Researcher: A tryptophan beside a methionine, on the C-terminal helix, marks this site on a Dps family ferritin from Psychrobacter. The target sequence is: MTTNQIGLEKKDMSAVIDKLNNLLSSYHVFYINVRGYHWNVKGEHFFSLHQKFEELYTSLQLQIDEIAERVLTLGGTPLHAYSDFAQHSSIKEHKNVFNGKECVKGLVSGLQELIEEQRQVSAVAEEAEDQGTADLVDEYVQQQEKLVWMYNAFLG

The starting design, a 65-residue minibinder, is: SIESLSPAGQRAAKKRLRALLAPLNQAYRERFIAVMATGEPDAGDRVFSMYDDLQREEREIAARQ

Predicted complex (target, then binder):
């Protein structure tokens, strides 16, 4: 068996690469949902929600780059077309949301979906002895669990 | 620095950092619950502000490692 540039077994990486590209797609759909919340939110708590949504999608943008770079590191090609993101995302587009609490409910649901998907990525990566991918997504899960706490507290 | 460590060394360092941060995270979780329990109209805004404080304190602790 040949290994890739980082010493991992090449044929085992296709399952990890596929999972990362699905995750990358979910991140893109969630990213645009949060951008939409940021642009469109109205009413009570506008200023704090507007700021928090921007902080979230800014962090998502950084994580998107890291996920894409991991796909490249494993020898894959990151998905890079809107149609592929829409097709492979586990998160659905959430359109025309203007109410602050409804935005936050959608945001919590999306974070929970990412957490679940990333736990599956971590498990597949561990089976392939790809600890680097497992570590990457486990860090995101920990960060996102705290965000779910915070936003759930906001919802009361 | 954590980047100069082996992969195993990096995992161990991150685990130690998580252990250092755990009491801080627990204290803020309790404060979030207490603030929301007041029922005040601005409780949600205050939770957001306290989360900013938590993130700042986490960065300060991490920078000392």
């Amino acid at each position: 068996m040949t290994t890739n540039q980082i010493g991992l077994e090449k044929k085992d990486m296709s399952a990890v690469i596929d999972k990362l590209n699905n995750l990358l797609s979910s991140y893109h759909v969630f990213y645009i949902n949060v951008r939409g919340y940021h642009w469109n939110v109205k009413g009570e708590h506008f200023f704090s929600l507007h700021q928090k949504f921007e902080e979230l999608y800014t962090s998502l943008q950084l994580q998107i780059d890291e996920i894409a770079e991991r796909v490249l590191t494993l020898g894959g090609t990151p998905l890079h077309a809107y149609s592929d993101f829409a097709q492979h995302s586990s998160i659905k587009e959430h359109k025309n949301v203007f109410n602050g609490k409804e935005c936050v409910k959608g945001l919590v649901s999306g974070l929970q979906e990412l957490i679940e998907e990333q736990r599956q990525v971590s498990a597949v990566a561990e089976e392939a002895e790809d600890q680097g991918t497992a570590d990457l997504v486990d860090e995101y899960v920990q960060q996102q669990e705290k965000l779910v706490w915070m936003y759930n507290a906001f919802l009361g | 620095s954590i980047e100069s460590l082996s992969p195993a060394g990096q995992r161990a360092a991150k685990k130690r950092l998580r252990a250092l941060l755990a009491p801080l995270n627990q204290a803020y979780r309790e404060r979030f619950i207490a603030v929301m329990a007041t029922g005040e109209p601005d409780a949600g805004d205050r939770v957001f502000s306290m989360y900013d404080d938590l993130q700042r304190e986490e960065r300060e602790i991490a920078a000392r490692q």

How do they meet?

Modeller: All structures and outcomes here are model predictions, so experiments might show something different. On the binder's first helix, Arg11 and Arg18 reach target Asp135 and Gln142, while Arg29, Phe32 and Met36 lie along target Trp149, Met150, Ala153 and Phe154. On its second helix, Phe48 and Tyr51 cover a largely hydrophobic patch, Asp45 hydrogen-bonds to target His45 and Ser48, and Asp52 and Glu58 pair with target Lys52 and Lys146.

Researcher: What does N25Y do on the binder's first helix?

Modeller: It ranks lower than the start. Binder Asn25 only grazes target Lys146 and Trp149, whereas tyrosine rests against both and hydrogen-bonds to the lysine. Those added contacts don't explain the decline.

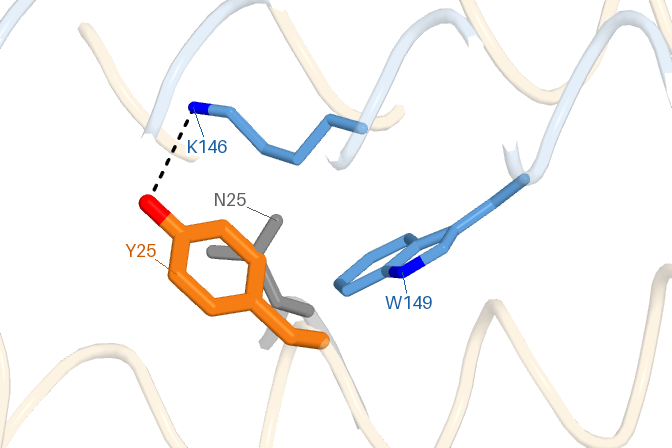
N25Y beside target Lys146 and Trp149, with the old side chain gray, the new one orange and target residues blue. Only one of the repeated predictions is pictured each time, with dashes for its possible hydrogen bonds; a bond that most other predictions lack is treated as absent in the text.

Researcher: And M36L, farther along that helix?

Modeller: Predicted binding is weaker. Binder Met36 touches target Ala153 and Phe154; leucine keeps Ala153 but trades Phe154 for Gly156. Binder Asp45 also stops packing against target His45. The flexible, unbranched methionine may reach the aromatic ring more easily.

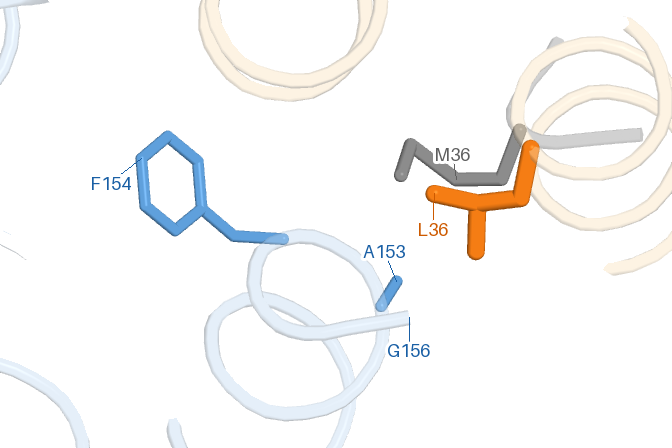
M36L with target Ala153, Phe154 and Gly156.

Researcher: What about F48V on the second helix?

Modeller: This replacement is expected to hurt. Binder Phe48 sits among target Ser48, Leu49, Lys52, Met150, Tyr151 and Phe154. The valine design cannot be placed reliably, perhaps because so short a side chain leaves that pocket underfilled.

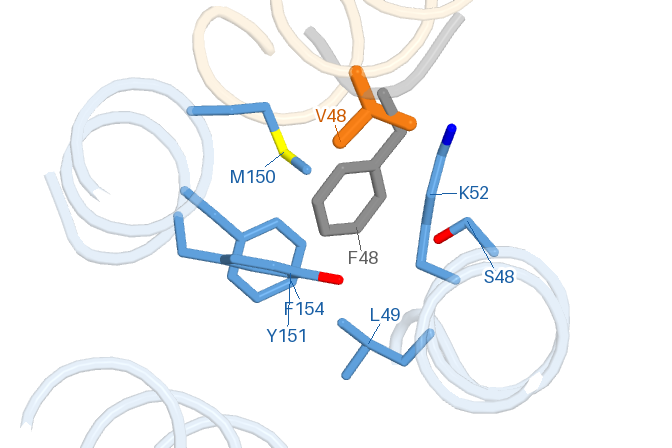
F48V among target Leu49, Lys52, Met150, Tyr151 and Phe154.

Researcher: How do R29L, D45L and D52Q fare together?

Modeller: They rank far lower, with no dependable pose. Originally, binder Arg29 lies against target Trp149, and the two aspartates supply hydrogen bonds to target His45 and Ser48 and a salt bridge to Lys52. Removing those polar partners may be costly, but the three effects can't be separated.

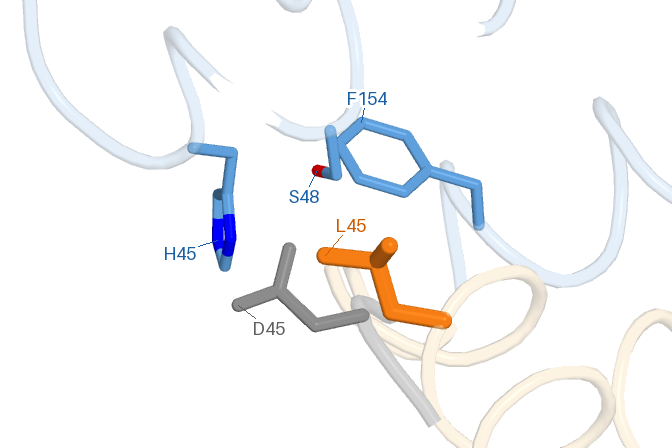
D45L laid onto the earlier design's pose, near target His45, Ser48 and Phe154.

Researcher: Suppose the design has N25R, D45H and F48W.

Modeller: It is expected to be a much weaker binder, and its placement is uncertain. Binder Asn25 has little contact to lose, but histidine could disturb the hydrogen bonds of binder Asp45, and tryptophan could crowd the pocket by target Leu49 and Tyr151. Neither explanation is isolated here.

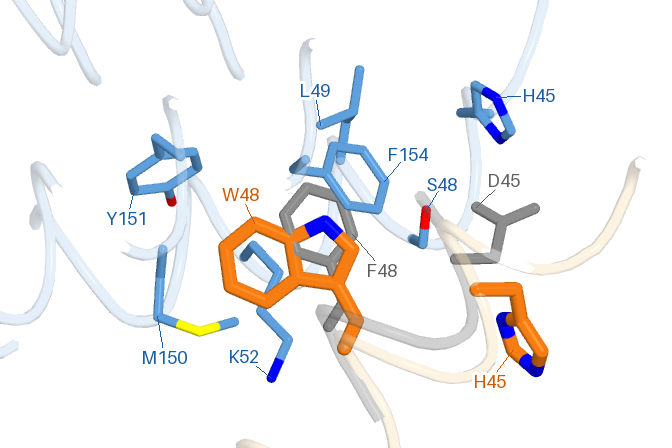
F48W and D45H near target His45, Ser48, Leu49, Tyr151 and Phe154.

Researcher: What happens with K14E, M36W and G44L?

Modeller: The design underperforms badly in silico and finds no clear pose. Binder Lys14 has no steady partner, while Met36 contacts target Phe154 and binder Gly44 just brushes it. Two larger side chains near that ring might obstruct docking, though the charge reversal could also matter.

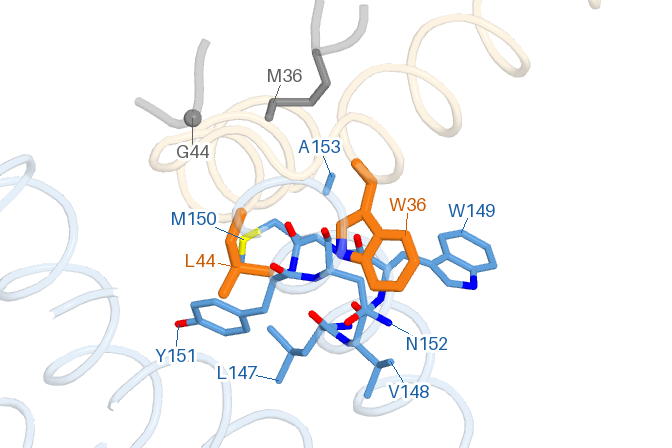
M36W and G44L laid onto the earlier design's pose, with the target stretch from Leu147 to Ala153.

Researcher: And K14Y, R18S and Q55D?

Modeller: Predicted binding is much weaker, with no trustworthy geometry. Of the original binder residues, only Arg18 has a steady contact, with target Gln142. Serine is probably too short to keep it, but the other replacements may share the blame.

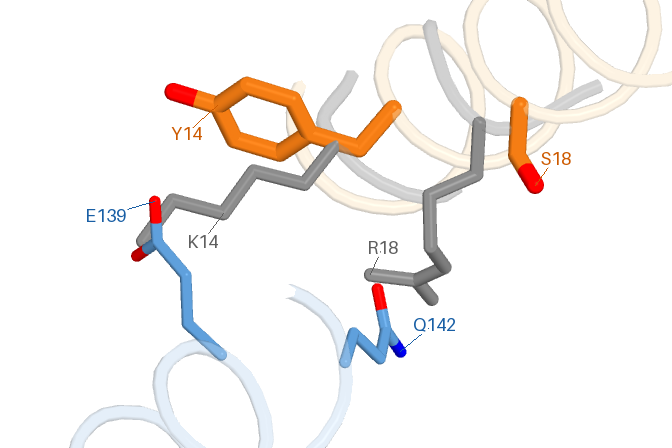
R18S and K14Y with target Glu139 and Gln142.

Researcher: What does E58R do alone, on the second helix?

Modeller: It ranks far below the start. Binder Glu58 forms a salt bridge with target Lys146, and the arginine design has no reliable pose. Putting a positive charge opposite that lysine plausibly turns attraction into repulsion.

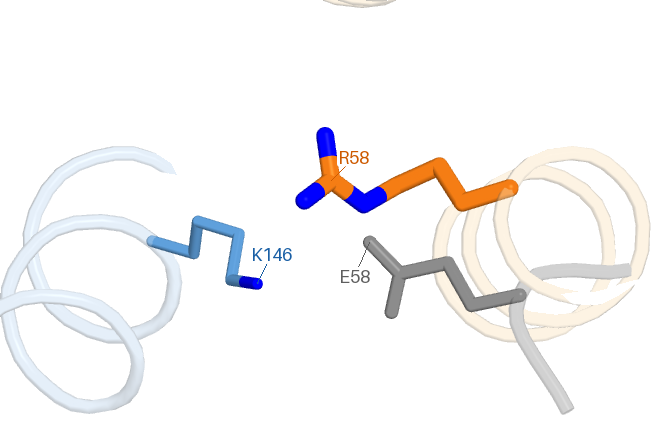
E58R with target Lys146.

Researcher: What about E58Q?

Modeller: That is also expected to hurt greatly, and docking is again uncertain. Glutamine is about the size of glutamate and can still hydrogen-bond, which suggests that the negative charge itself matters opposite target Lys146.

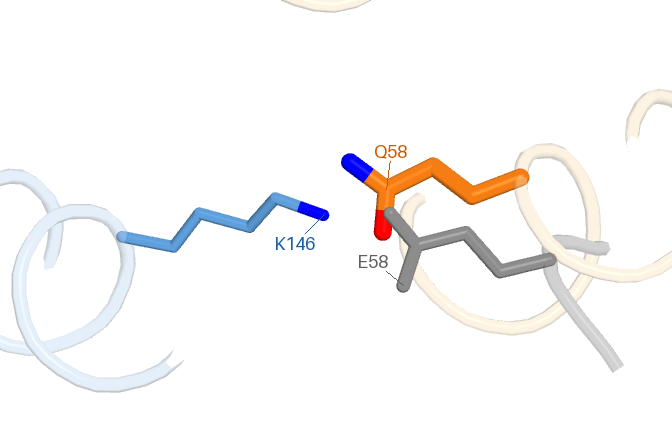
E58Q with target Lys146.

Researcher: And E58Y?

Modeller: Predicted binding is far weaker again, without a settled pose. A tyrosine ring can lie along a lysine side chain, but apparently that cannot substitute for the salt bridge to target Lys146. The start remains the running best.

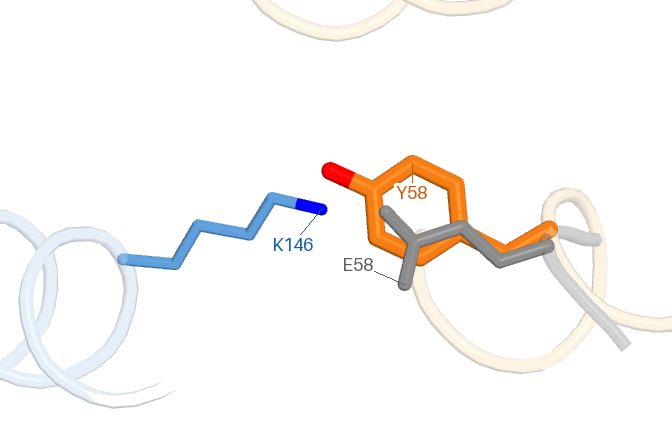
E58Y with target Lys146.

Researcher: How does F48L compare?

Modeller: It outperforms the start in silico and becomes the running best. Binder Leu48 keeps the phenylalanine's neighbours, including target Leu49, Met150, Tyr151 and Phe154, and adds a backbone hydrogen bond to target Lys52. Leucine reaches farther than valine and suits a helix well, so it may fill the pocket while settling more easily than a rigid ring.

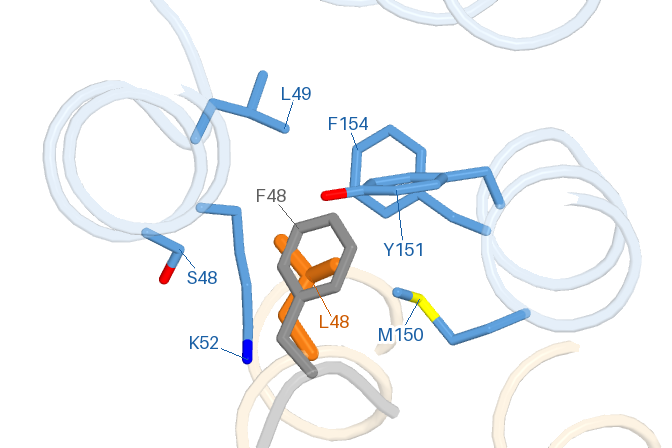
F48L among target Leu49, Lys52, Met150, Tyr151 and Phe154.

Researcher: With F48L carried forward, what do R18Y, F32H and D52Y do?

Modeller: The design ranks far lower and can't be positioned with confidence. In the running best, binder Arg18 meets target Gln142, binder Phe32 covers target Trp149, Met150 and Ala153, and binder Asp52 pairs with target Lys52. A more polar ring on that hydrophobic surface and the lost charges could all contribute.

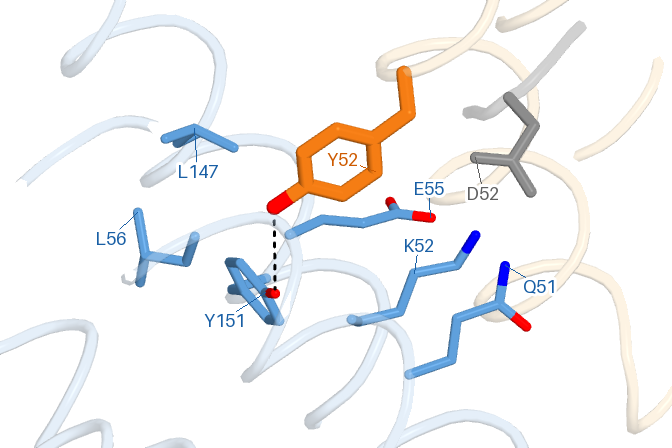
D52Y near target Gln51, Lys52 and Glu55.

Researcher: What about D52H by itself?

Modeller: It is expected to be a much weaker binder. Binder Asp52 bridges to target Lys52 despite the like charge of target Glu55 nearby. Histidine only skims those two and target Gln51. The original ion pair seems worth the repulsion, and a new salt bridge from binder Lys14 to target Glu139 doesn't compensate.

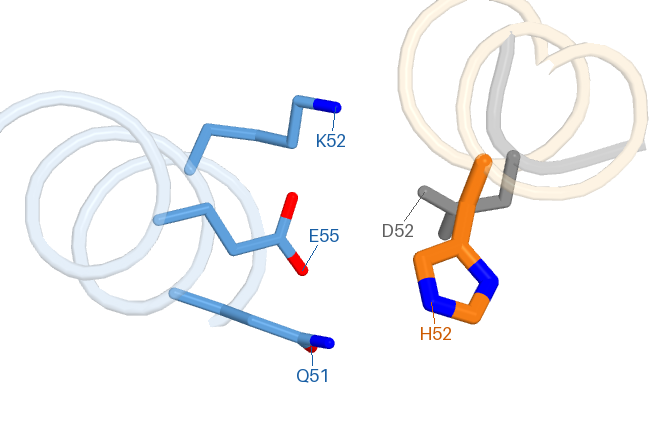
D52H with target Gln51, Lys52 and Glu55.

Researcher: And Y51F, next door on the second helix?

Modeller: Predicted binding is stronger, so it joins F48L in the running best. Binder Tyr51 contacts target Leu147 and Met150; phenylalanine keeps Met150 and exchanges Leu147 for target Lys52 and Tyr151. Binder Leu54 now touches target Met150, while binder Leu48 no longer does. Losing the hydroxyl may let the ring sit more comfortably in nonpolar surroundings.

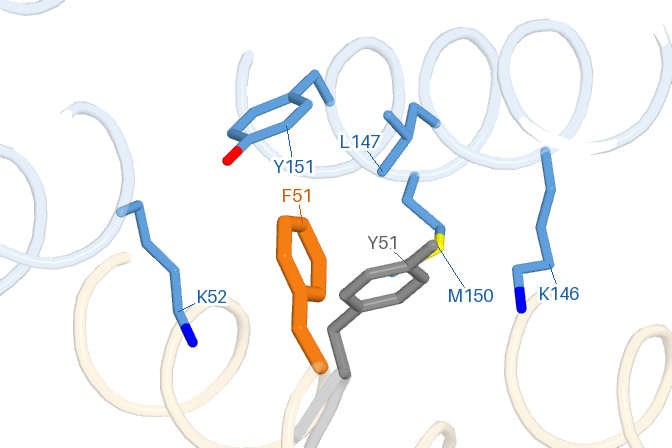
Y51F with target Lys52, Leu147, Met150 and Tyr151.

Researcher: From there, what do N25Q, R29Y and E58L give?

Modeller: A design that ranks far lower. Binder position 25 shifts from target Trp149 to Lys146, and binder Tyr29 lies on Trp149 as the arginine does. Binder Leu58, however, has no steady contact. Losing the salt bridge to target Lys146 is the likeliest cause, given the single replacements of Glu58.

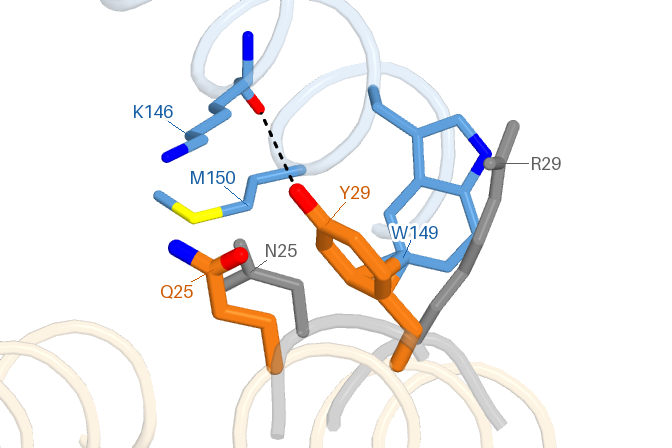
R29Y and N25Q with target Lys146, Trp149 and Met150.

Researcher: How about R18L, F32K and L54R?

Modeller: Together they are expected to hurt severely, and no convincing pose emerges. Leucine cannot make binder Arg18's hydrogen bond to target Gln142. Binder Phe32 and Leu54 both touch target Met150, so their replacements would bring charges onto a hydrophobic surface. Any of these could be responsible.

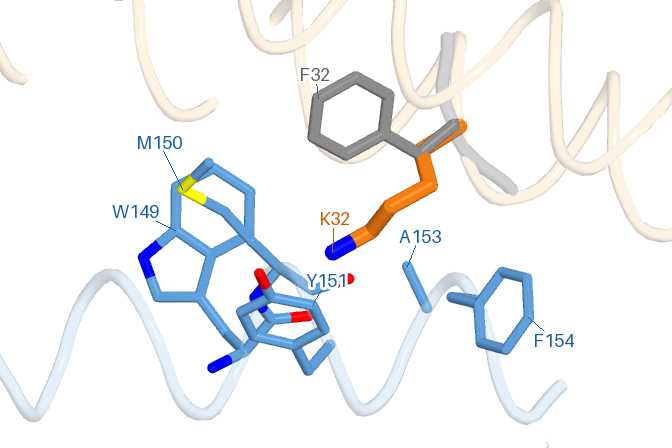
F32K laid onto the earlier design's pose, near target Trp149, Met150 and Ala153.

Researcher: What does F51W do?

Modeller: It underperforms the running best by a wide margin in silico. Tryptophan keeps the contacts with target Lys52, Met150 and Tyr151 and adds Leu147, while binder Arg18, Asn25 and Gln55 gain polar interactions. But binder Asp45 loses its hydrogen bond to target Ser48, and binder Leu48 loses both its packing and its backbone hydrogen bond with target Lys52. The larger ring may displace that end of the helix.

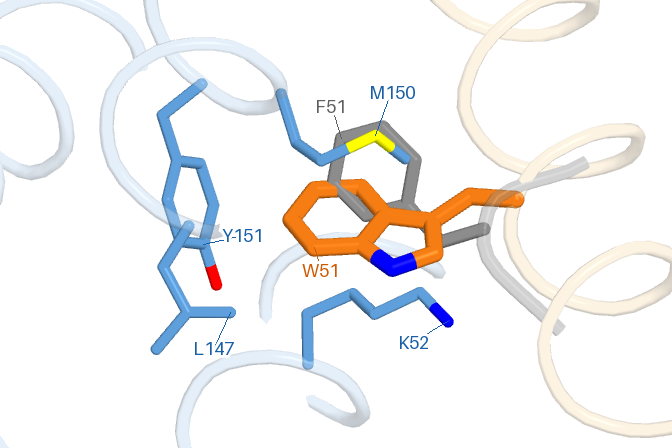
F51W with target Lys52, Leu147, Met150 and Tyr151.

Researcher: And K14R, N25Q and Q55Y together?

Modeller: That design is expected to be a stronger binder, and all three are carried forward. Binder Arg14 rests against target Glu139, which the lysine hardly reaches. Binder Gln25 spans target Lys146 and Trp149, where asparagine meets only the tryptophan. Binder Tyr55 reaches target Met150, whereas Gln55 has no steady partner. Elsewhere, binder Arg18 gains a salt bridge to target Glu139, and binder Leu48 loses its backbone hydrogen bond. Longer side chains may extend the interface, but no single replacement can take the credit.

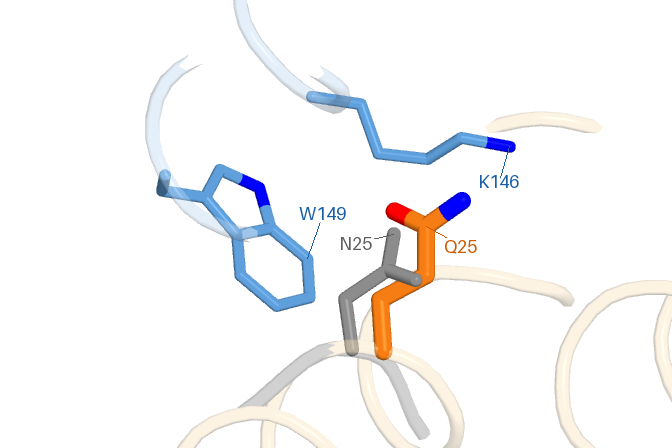
N25Q with target Lys146 and Trp149.

Researcher: What happens with R29E, F32I and E58D?

Modeller: Predicted binding is far weaker than for the running best, and the pose is unresolved. Binder Arg29 and Phe32 both lie against target Trp149, and their replacements may cover it less well. Aspartate keeps binder Glu58's charge but might fall short of target Lys146. These possibilities remain entangled.

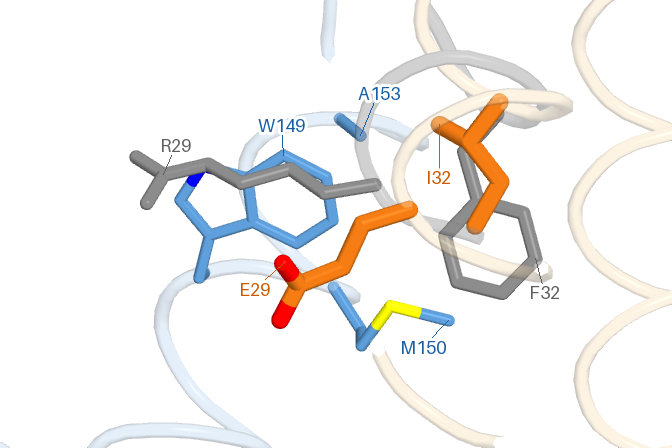
F32I and R29E with target Trp149, Met150 and Ala153.

Researcher: Which design is best overall?

Modeller: The one carrying K14R, N25Q, F48L, Y51F and Q55Y. It ranks far higher than the start, and its interface is predicted with confidence. Its sequence is: SIESLSPAGQRAARKRLRALLAPLQQAYRERFIAVMATGEPDAGDRVLSMFDDLYREEREIAARQ

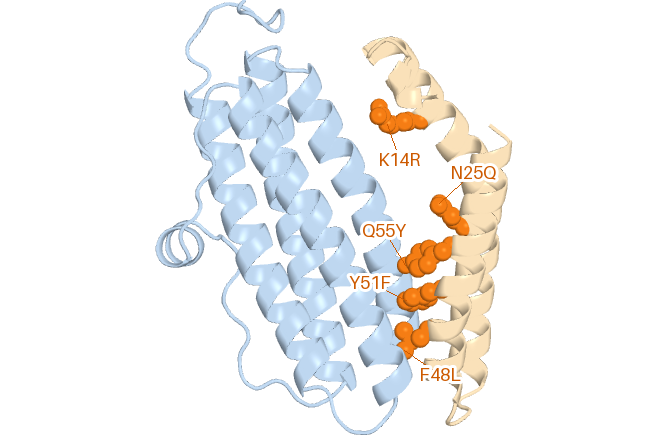
The final complex, with the target pale blue, the binder pale orange and side chains that differ from the start as orange spheres.

Researcher: So what does this target want from a binder?

Modeller: The predictions favor a carefully sized hydrophobic centre against target Leu49, Met150, Tyr151 and Phe154. On the binder, that means leucine over phenylalanine or valine at 48, phenylalanine over tyrosine or tryptophan at 51, and methionine over leucine at 36. Binder Phe32, Leu54 and Tyr55 complete the cover over target Met150, though none is examined alone.

Around that centre, they favor acids opposite the target's lysines: binder Glu58 for Lys146 and binder Asp52 for Lys52. The best design also keeps binder Asp45 by target His45 and Ser48, lays binder Gln25 and Arg29 along target Trp149, and presents arginines at 11, 14 and 18 to target Asp135, Glu139 and Gln142. Support for those choices comes only from modelled contacts and combined replacements.

The predictions argue against removing either lysine's acidic partner, underfilling or crowding the centre and, less directly, placing charges over target Met150. Extra contacts alone are a poor guide, since a design can gain them and still rank lower.